Engineer: Which surface of the target does the binder cover?

Analyst: A mostly helical face of RsbS, the RsbT antagonist protein from Thermomonosporaceae, where nonpolar side chains lie among charged ones. The binder is a 64-residue miniprotein that lays two helices and their connecting loop across it. Every structure and outcome here is a computer prediction, with nothing measured.

Engineer: The target sequence is: MDRVPVLELDGVLLASIQTELTDATVVALQEDLLDRAAATGADGVVIDVSAVEVIDSYLARVLTEITLAVRMLAARTVVAGMRPAVAVTLVEMGLDLPGVETARSPAHALEMLARR

The starting binder is: SKKTKRKQGARAFLKVARDFYEEFLKEREEAGGDADGELTDEELGDLLAFLLFAAQFFWDLIQQ

Here is the predicted structure of the unmutated complex.
Amino acid sequence: MDRVPVLELDGVLLASIQTELTDATVVALQEDLLDRAAATGADGVVIDVSAVEVIDSYLARVLTEITLAVRMLAARTVVAGMRPAVAVTLVEMGLDLPGVETARSPAHALEMLARR
Amino acid sequence: SKKTKRKQGARAFLKVARDFYEEFLKEREEAGGDADGELTDEELGDLLAFLLFAAQFFWDLIQQ
Repeated sequence: MDRVPVLELDGVLLASIQTELTDATVVALQEDLLDRAAATGADGVVIDVSAVEVIDSYLARVLTEITLAVRMLAARTVVAGMRPAVAVTLVEMGLDLPGVETARSPAHALEMLARR
Repeated sequence: SKKTKRKQGARAFLKVARDFYEEFLKEREEAGGDADGELTDEELGDLLAFLLFAAQFFWDLIQQ
């Protein structure tokens, strides 16, 4: 499967990063998130990165773009399942994901977003 | 509507972000670098600074 599926759960969108991202996959994911968030009135987006063992500059850029775009939709972004090594790498790259929340799992992220 | 304006702004932001990234890779290749290679810390920092600037620009437009 070359596309990142987007699930809808009670006003929250969930996308799980399971495969290597290509430019085409990234554009499709970003469009899906924007279209679905606007159509459903979603208050939050969960990006599940628990399958990511190593982060590179390409993924770091993509996460930043998604976070900033979702913020423009007045929705919250929760990055879920970030492994400690990935978190350290993001800090070392100088990435400050302003306005983004983190959660230990997608289930926890959904609980955080349910609280408003 | 407010949701349509926000969606259009977010889409415009992403288009600007991609256009900038593509020009960045073009300049990198013209300077003899590997366009598909890992970005240096400085290069990534420059891209992220632009993304933050562009995001703030479109955010301000959406709020008016």

Each step changes the parent, meaning the best design so far. What does K7M/F58L do?

Analyst: Binder K7, in the first helix, lies against target D35 and A38 and forms a salt bridge with D35. F58, in the second helix, rests on target M72. The pair is expected to hurt badly, and the model finds no reliable pose. Losing the charge pair or the ring could matter, but the two effects can't be separated.

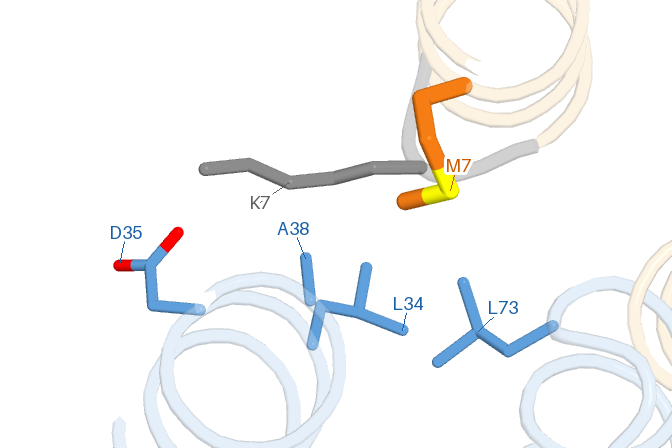
K7M overlaid on the parent's pose near target L34, D35, A38 and L73, with the old side chain gray, the new one orange and target residues blue. In every panel, a dashed line is a polar contact in that particular model; the text follows the consensus of the predictions, so the two can differ.

Engineer: What about K3R?

Analyst: Binder K3 only grazes target A38 and G41. Arginine ranks far worse, with no dependable placement on the target. The charge is unchanged, and such faint contacts don't explain the drop.

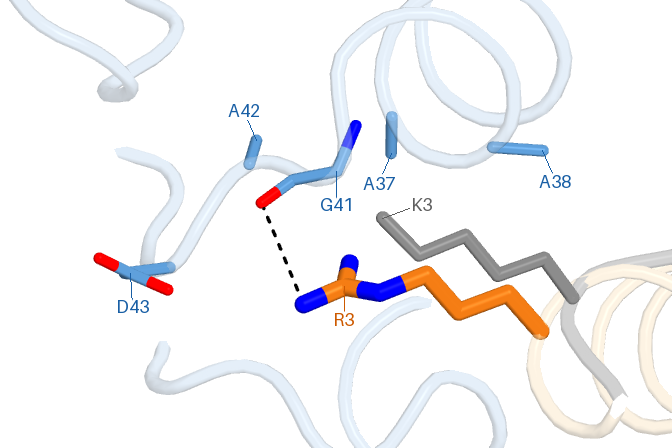
K3R beside target A37, A38 and G41.

Engineer: And Y21W/L48V?

Analyst: Y21, in the binder's first helix, leans on target R61, while L48 in the second meets target T64 and L95. This step is predicted to weaken binding sharply, leaving the pose uncertain. Tryptophan may be too bulky, or valine too short and poorly suited to a helix.

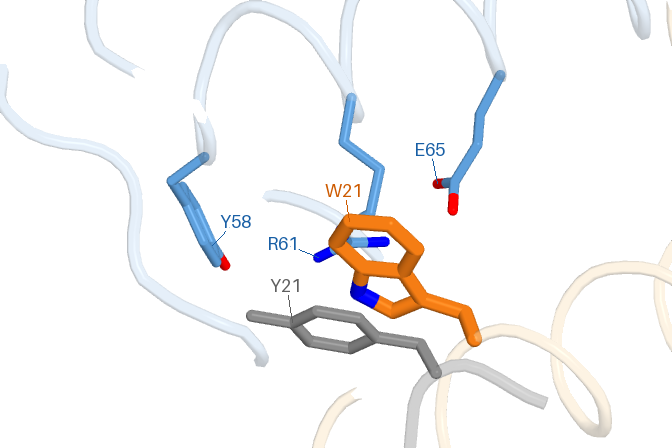
Y21W overlaid on the parent's pose near target Y58, R61 and E65.

Engineer: How does K7Q/L39T fare?

Analyst: It replaces the lysine paired with target D35 and the binder's loop leucine, which touches target S57. The variant is much less likely to bind, by the model, and has no trustworthy pose. Both new residues are polar and uncharged, so either lost charge or lost nonpolar packing could be responsible.

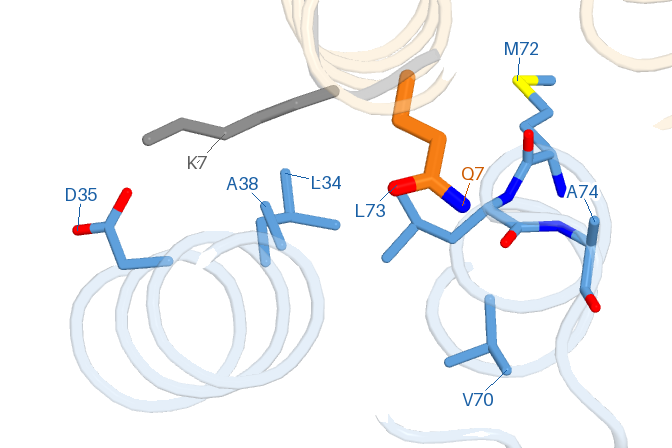
K7Q overlaid on the parent's pose near target L34, D35, A38 and L73.

Engineer: What happens with L39E/L51Y?

Analyst: L39 again gives up its place against target S57, and L51, in the binder's second helix, sits on target T64 and E65. Together the swaps are predicted to be strongly deleterious. No convincing pose emerges. Glutamate might be repelled by nearby target D56, or tyrosine might crowd the helices.

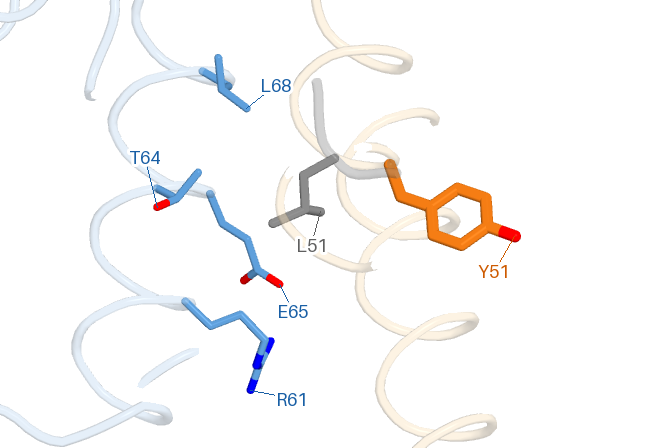
L51Y overlaid on the parent's pose near target R61, T64, E65 and L68.

Engineer: What of K7L/D41K?

Analyst: Binder K7 still has its salt bridge to target D35, and D41, early in the second helix, makes no lasting target contact. This pair ranks better and becomes the parent. L7 nestles against target L34 and A38, K41 reaches target M93, and binder L52 picks up target P98. Leucine plausibly suits that nonpolar patch, though neither swap can take the credit alone. The salt bridge is evidently dispensable here, so its loss by itself is a poor explanation for the K7M and K7Q steps.

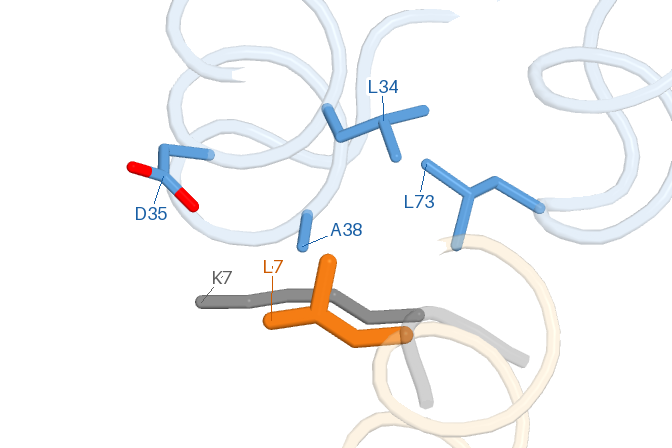
K7L beside target L34, D35, A38 and L73.

Engineer: With those two carried forward, what does Y21G do?

Analyst: It removes the binder side chain lying along target R61. That is expected to hurt severely, and the model can no longer place the binder with confidence. An aromatic ring stacks well against arginine, and glycine also loosens helices, so both effects may contribute.

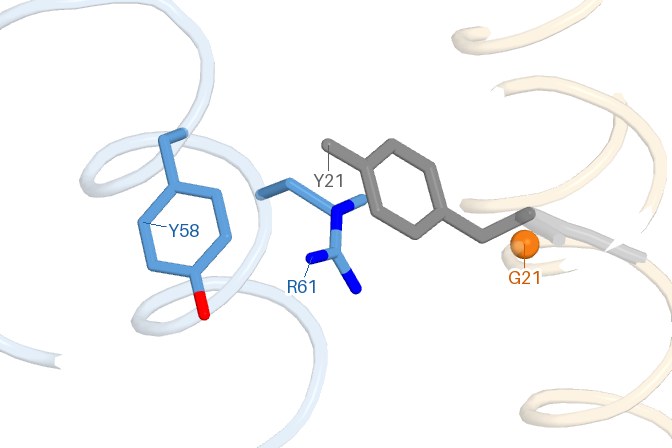
Y21G overlaid on the parent's pose near target Y58 and R61.

Engineer: And L39F/L51F?

Analyst: Binder L39 touches target S57 and hydrogen bonds to it through the backbone, while L51 covers target T64 and E65. The two phenylalanines rank far worse. F39 still touches S57 but lacks the hydrogen bond, and F51 keeps E65 while trading T64 for R61. The rings may be too large to seat as the leucines do.

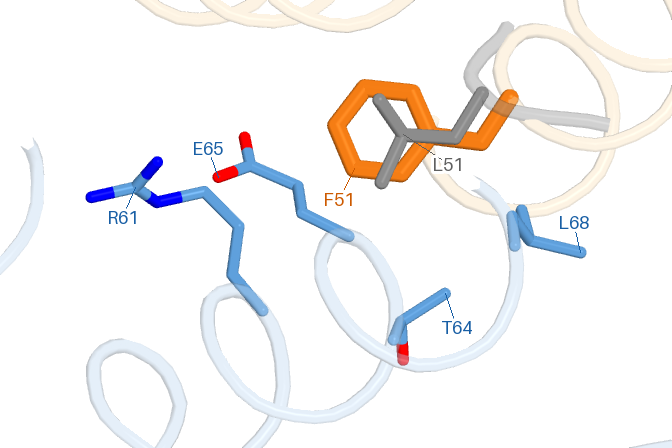
L51F among target R61, T64, E65 and L68.

Engineer: How about E38D/L51D?

Analyst: E38, in the binder's loop, hydrogen bonds to target S57, including its backbone, and sits near the like charge of target D56. L51 is on T64 and E65. The step is predicted to be neutral, so the parent stays. D38 keeps those bonds and presses against D56 and S57, while D51 loses T64 and lies against the equally negative E65. The contacts don't explain why this is tolerated, but position 51 may be more sensitive to bulk than to polarity.

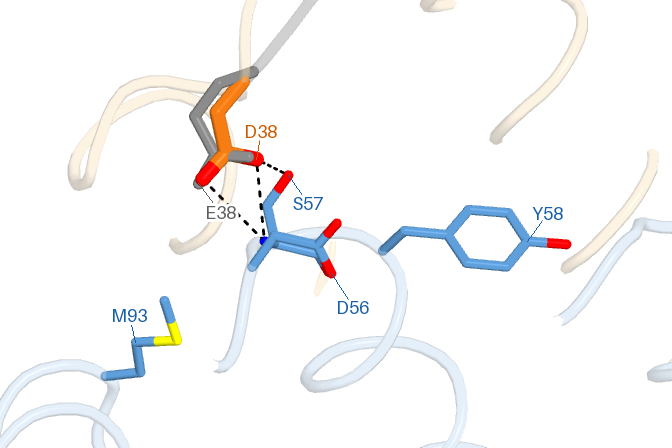
E38D beside target D56, S57 and Y58.

Engineer: What does G9M/E38N give?

Analyst: G9, in the binder's first helix, just brushes target M72, and E38 still bonds to S57 next to D56. These swaps are predicted to strengthen binding, and both are carried forward. N38 keeps the hydrogen bonds without a negative charge, and M9 hardly touches M72. Binder L7 gains target L73, and binder W59 gains target R71. Less repulsion or a steadier helix without glycine could each account for the gain.

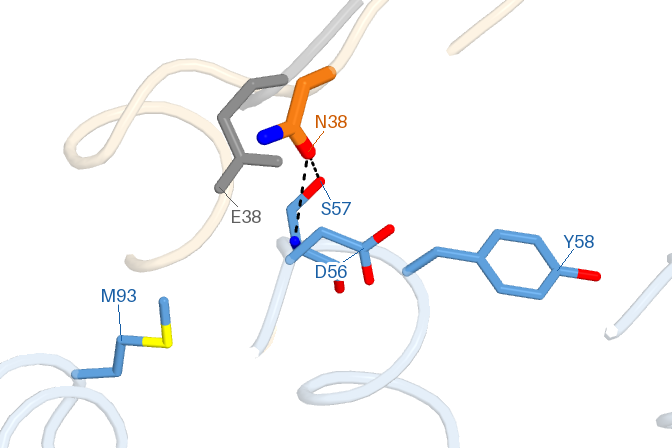
E38N beside target D56, S57 and Y58.

Engineer: What is the result of K3T/Y21A?

Analyst: Binder K3 has no stable target contact in this parent, and Y21 rests on target R61. By the model, the variant is far less likely to bind, and its pose is unresolved. Alanine favors helices, so this suggests the missing ring matters, although K3T could contribute too.

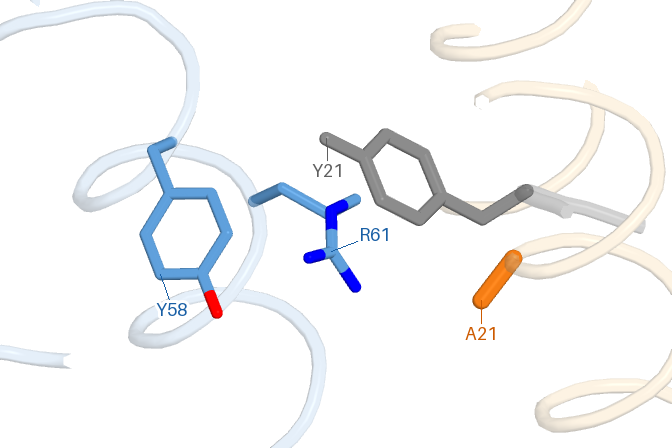
Y21A overlaid on the parent's pose near target Y58 and R61.

Engineer: And T4E/L44I?

Analyst: T4, near the binder's N terminus, stays clear of the target. L44, in the second helix, contacts target S57 and M93. The ranking is about the same, and neither swap is kept. E4 touches nothing on the target, and I44 adds target L95, but binder N38 and L39 lose their hydrogen bonds to S57. The gain and losses may offset each other.

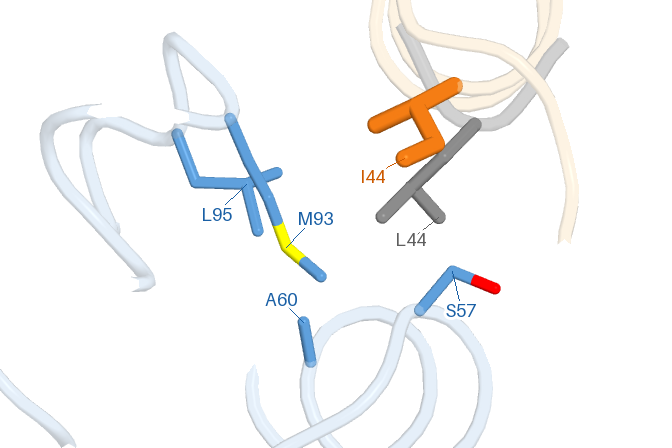
L44I among target S57, A60, M93 and L95.

Engineer: What about E30A?

Analyst: Binder E30, late in the first helix, has no regular partner on the target. Alanine is expected to make little difference, and the parent stands. It makes no contact either, which fits a position outside the interface.

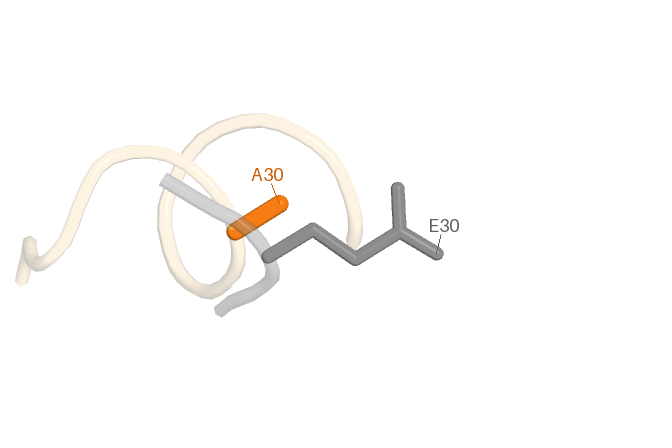
E30A, with no target residue near enough to draw.

Engineer: How does F13M do?

Analyst: F13, in the binder's first helix, spans target E65, L68, A69 and M72. Methionine is predicted to weaken binding greatly. It retains the three nonpolar partners but loses E65. Binder A17 also leaves E65, and N38 loses its bonds to S57. Binder R11 gains a salt bridge to target E31 and binder L51 reaches L68, without making up the difference. The broad, rigid ring probably seats the helix in a way a flexible chain cannot.

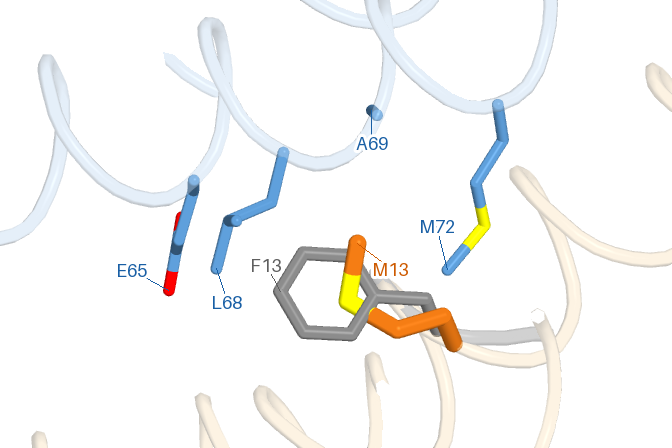
F13M against target E65, L68, A69 and M72.

Engineer: And W59E?

Analyst: W59, toward the end of the binder's second helix, lies on target R71 and M72. Glutamate is expected to help, and this design becomes the parent. E59 gives up that packing and forms a salt bridge with R71. At this edge of the interface, a complementary charge seems to serve better than a large ring.

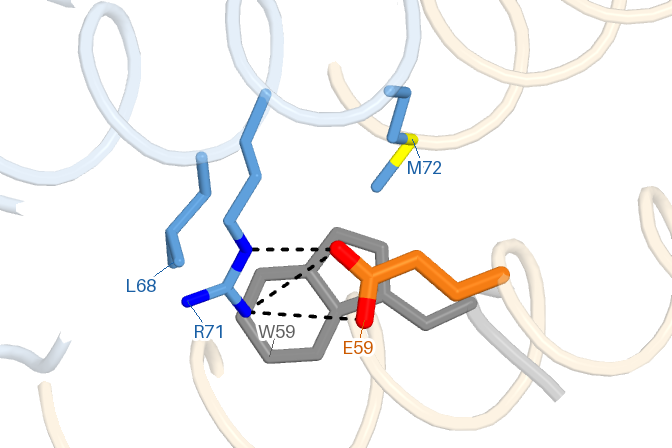
W59E near target L68, R71 and M72.

Engineer: What does T4E do by itself?

Analyst: Binder T4 still makes no steady contact with the target. The swap is predicted to be neutral and isn't kept. E4 finds no partner, so its charge apparently has little to act on.

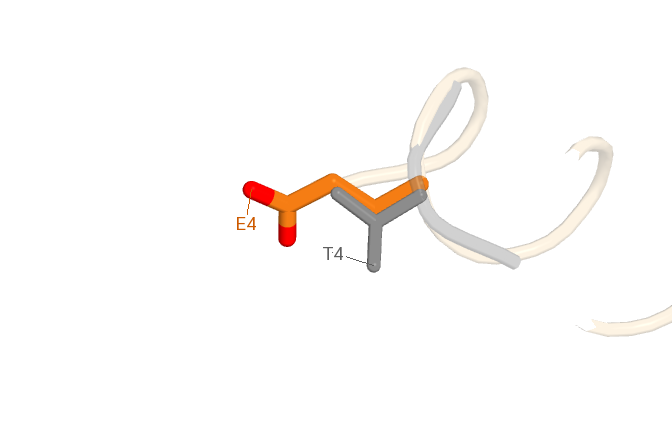
T4E, with no target residue close enough to show.

Engineer: And K3T/Y21A on this parent?

Analyst: Binder K3 now touches target A38 and hydrogen bonds to its backbone, while Y21 remains on R61. The pair ranks far worse here too, with no credible pose. Threonine may be too short to reach A38, but the earlier drop came without that contact, which points more toward the lost tyrosine.

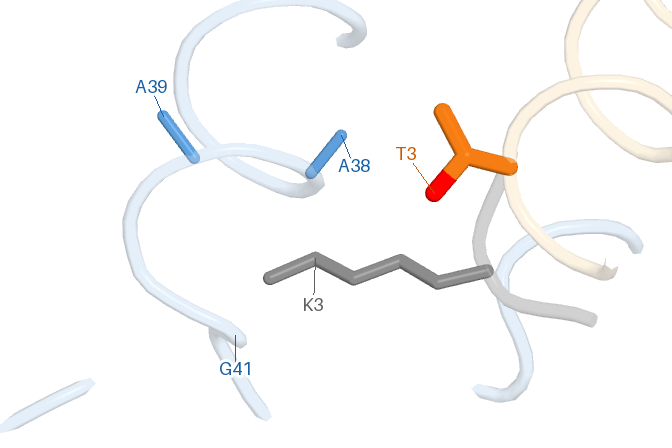
K3T overlaid on the parent's pose near target A38, A39 and G41.

Engineer: What about Y21A/L44I?

Analyst: Binder Y21 lies on target R61, and L44 on target S57. The combination is predicted to be highly deleterious, and the binder's position is again uncertain. Since L44I was tolerated alongside T4E in an earlier parent, Y21A is the likelier cause.

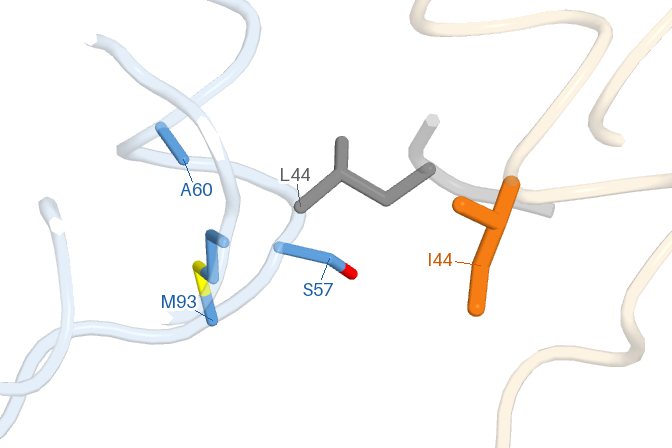
L44I overlaid on the parent's pose near target S57, A60 and M93.

Engineer: Which design comes out best overall?

Analyst: The one carrying K7L/G9M/E38N/D41K/W59E. It ranks far better than the start and has a confidently predicted interface. Its sequence is: SKKTKRLQMARAFLKVARDFYEEFLKEREEAGGDADGNLTKEELGDLLAFLLFAAQFFEDLIQQ

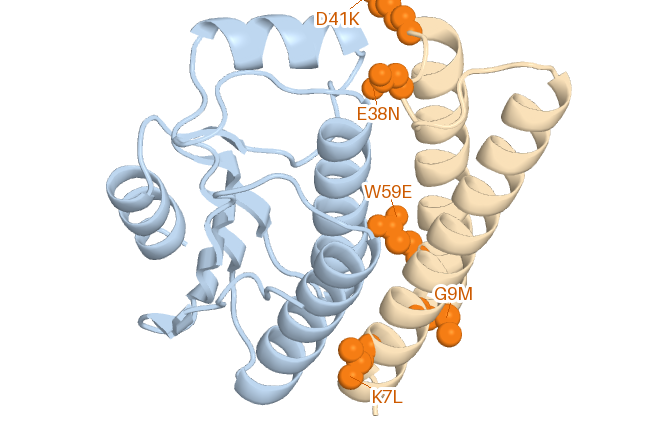
The final complex, with the target pale blue, the binder pale orange and side chains that differ from the start as orange spheres.

Engineer: So what does this target want from a binder?

Analyst: The predictions favor nonpolar cover for target L34, A38, L68, A69, M72 and L73. The binder's first helix supplies it through L7, A10, F13 and L14, and the second through L52, A55, F58 and I62. Phenylalanine is preferred over methionine at binder position 13. Tyrosine at 21, against target R61, looks worth preserving, since every variant that replaces it ranks far worse.

Around that core, the model favors matched charges, with binder E59 facing target R71 and binder R11 facing target D35. Binder L39 and L44 meet target S57, while L48 and L51 cover target T64. A neutral residue at binder 38 may suit the neighborhood of target D56, though that swap comes paired with G9M, and N38 shows no steady contact in the final design.

The predictions argue against arginine at binder 3 and, less certainly because the swaps are paired, against replacing L39 or putting an aromatic ring at 51. The swaps at binder positions 4 and 30, away from the target, offer no predicted gain.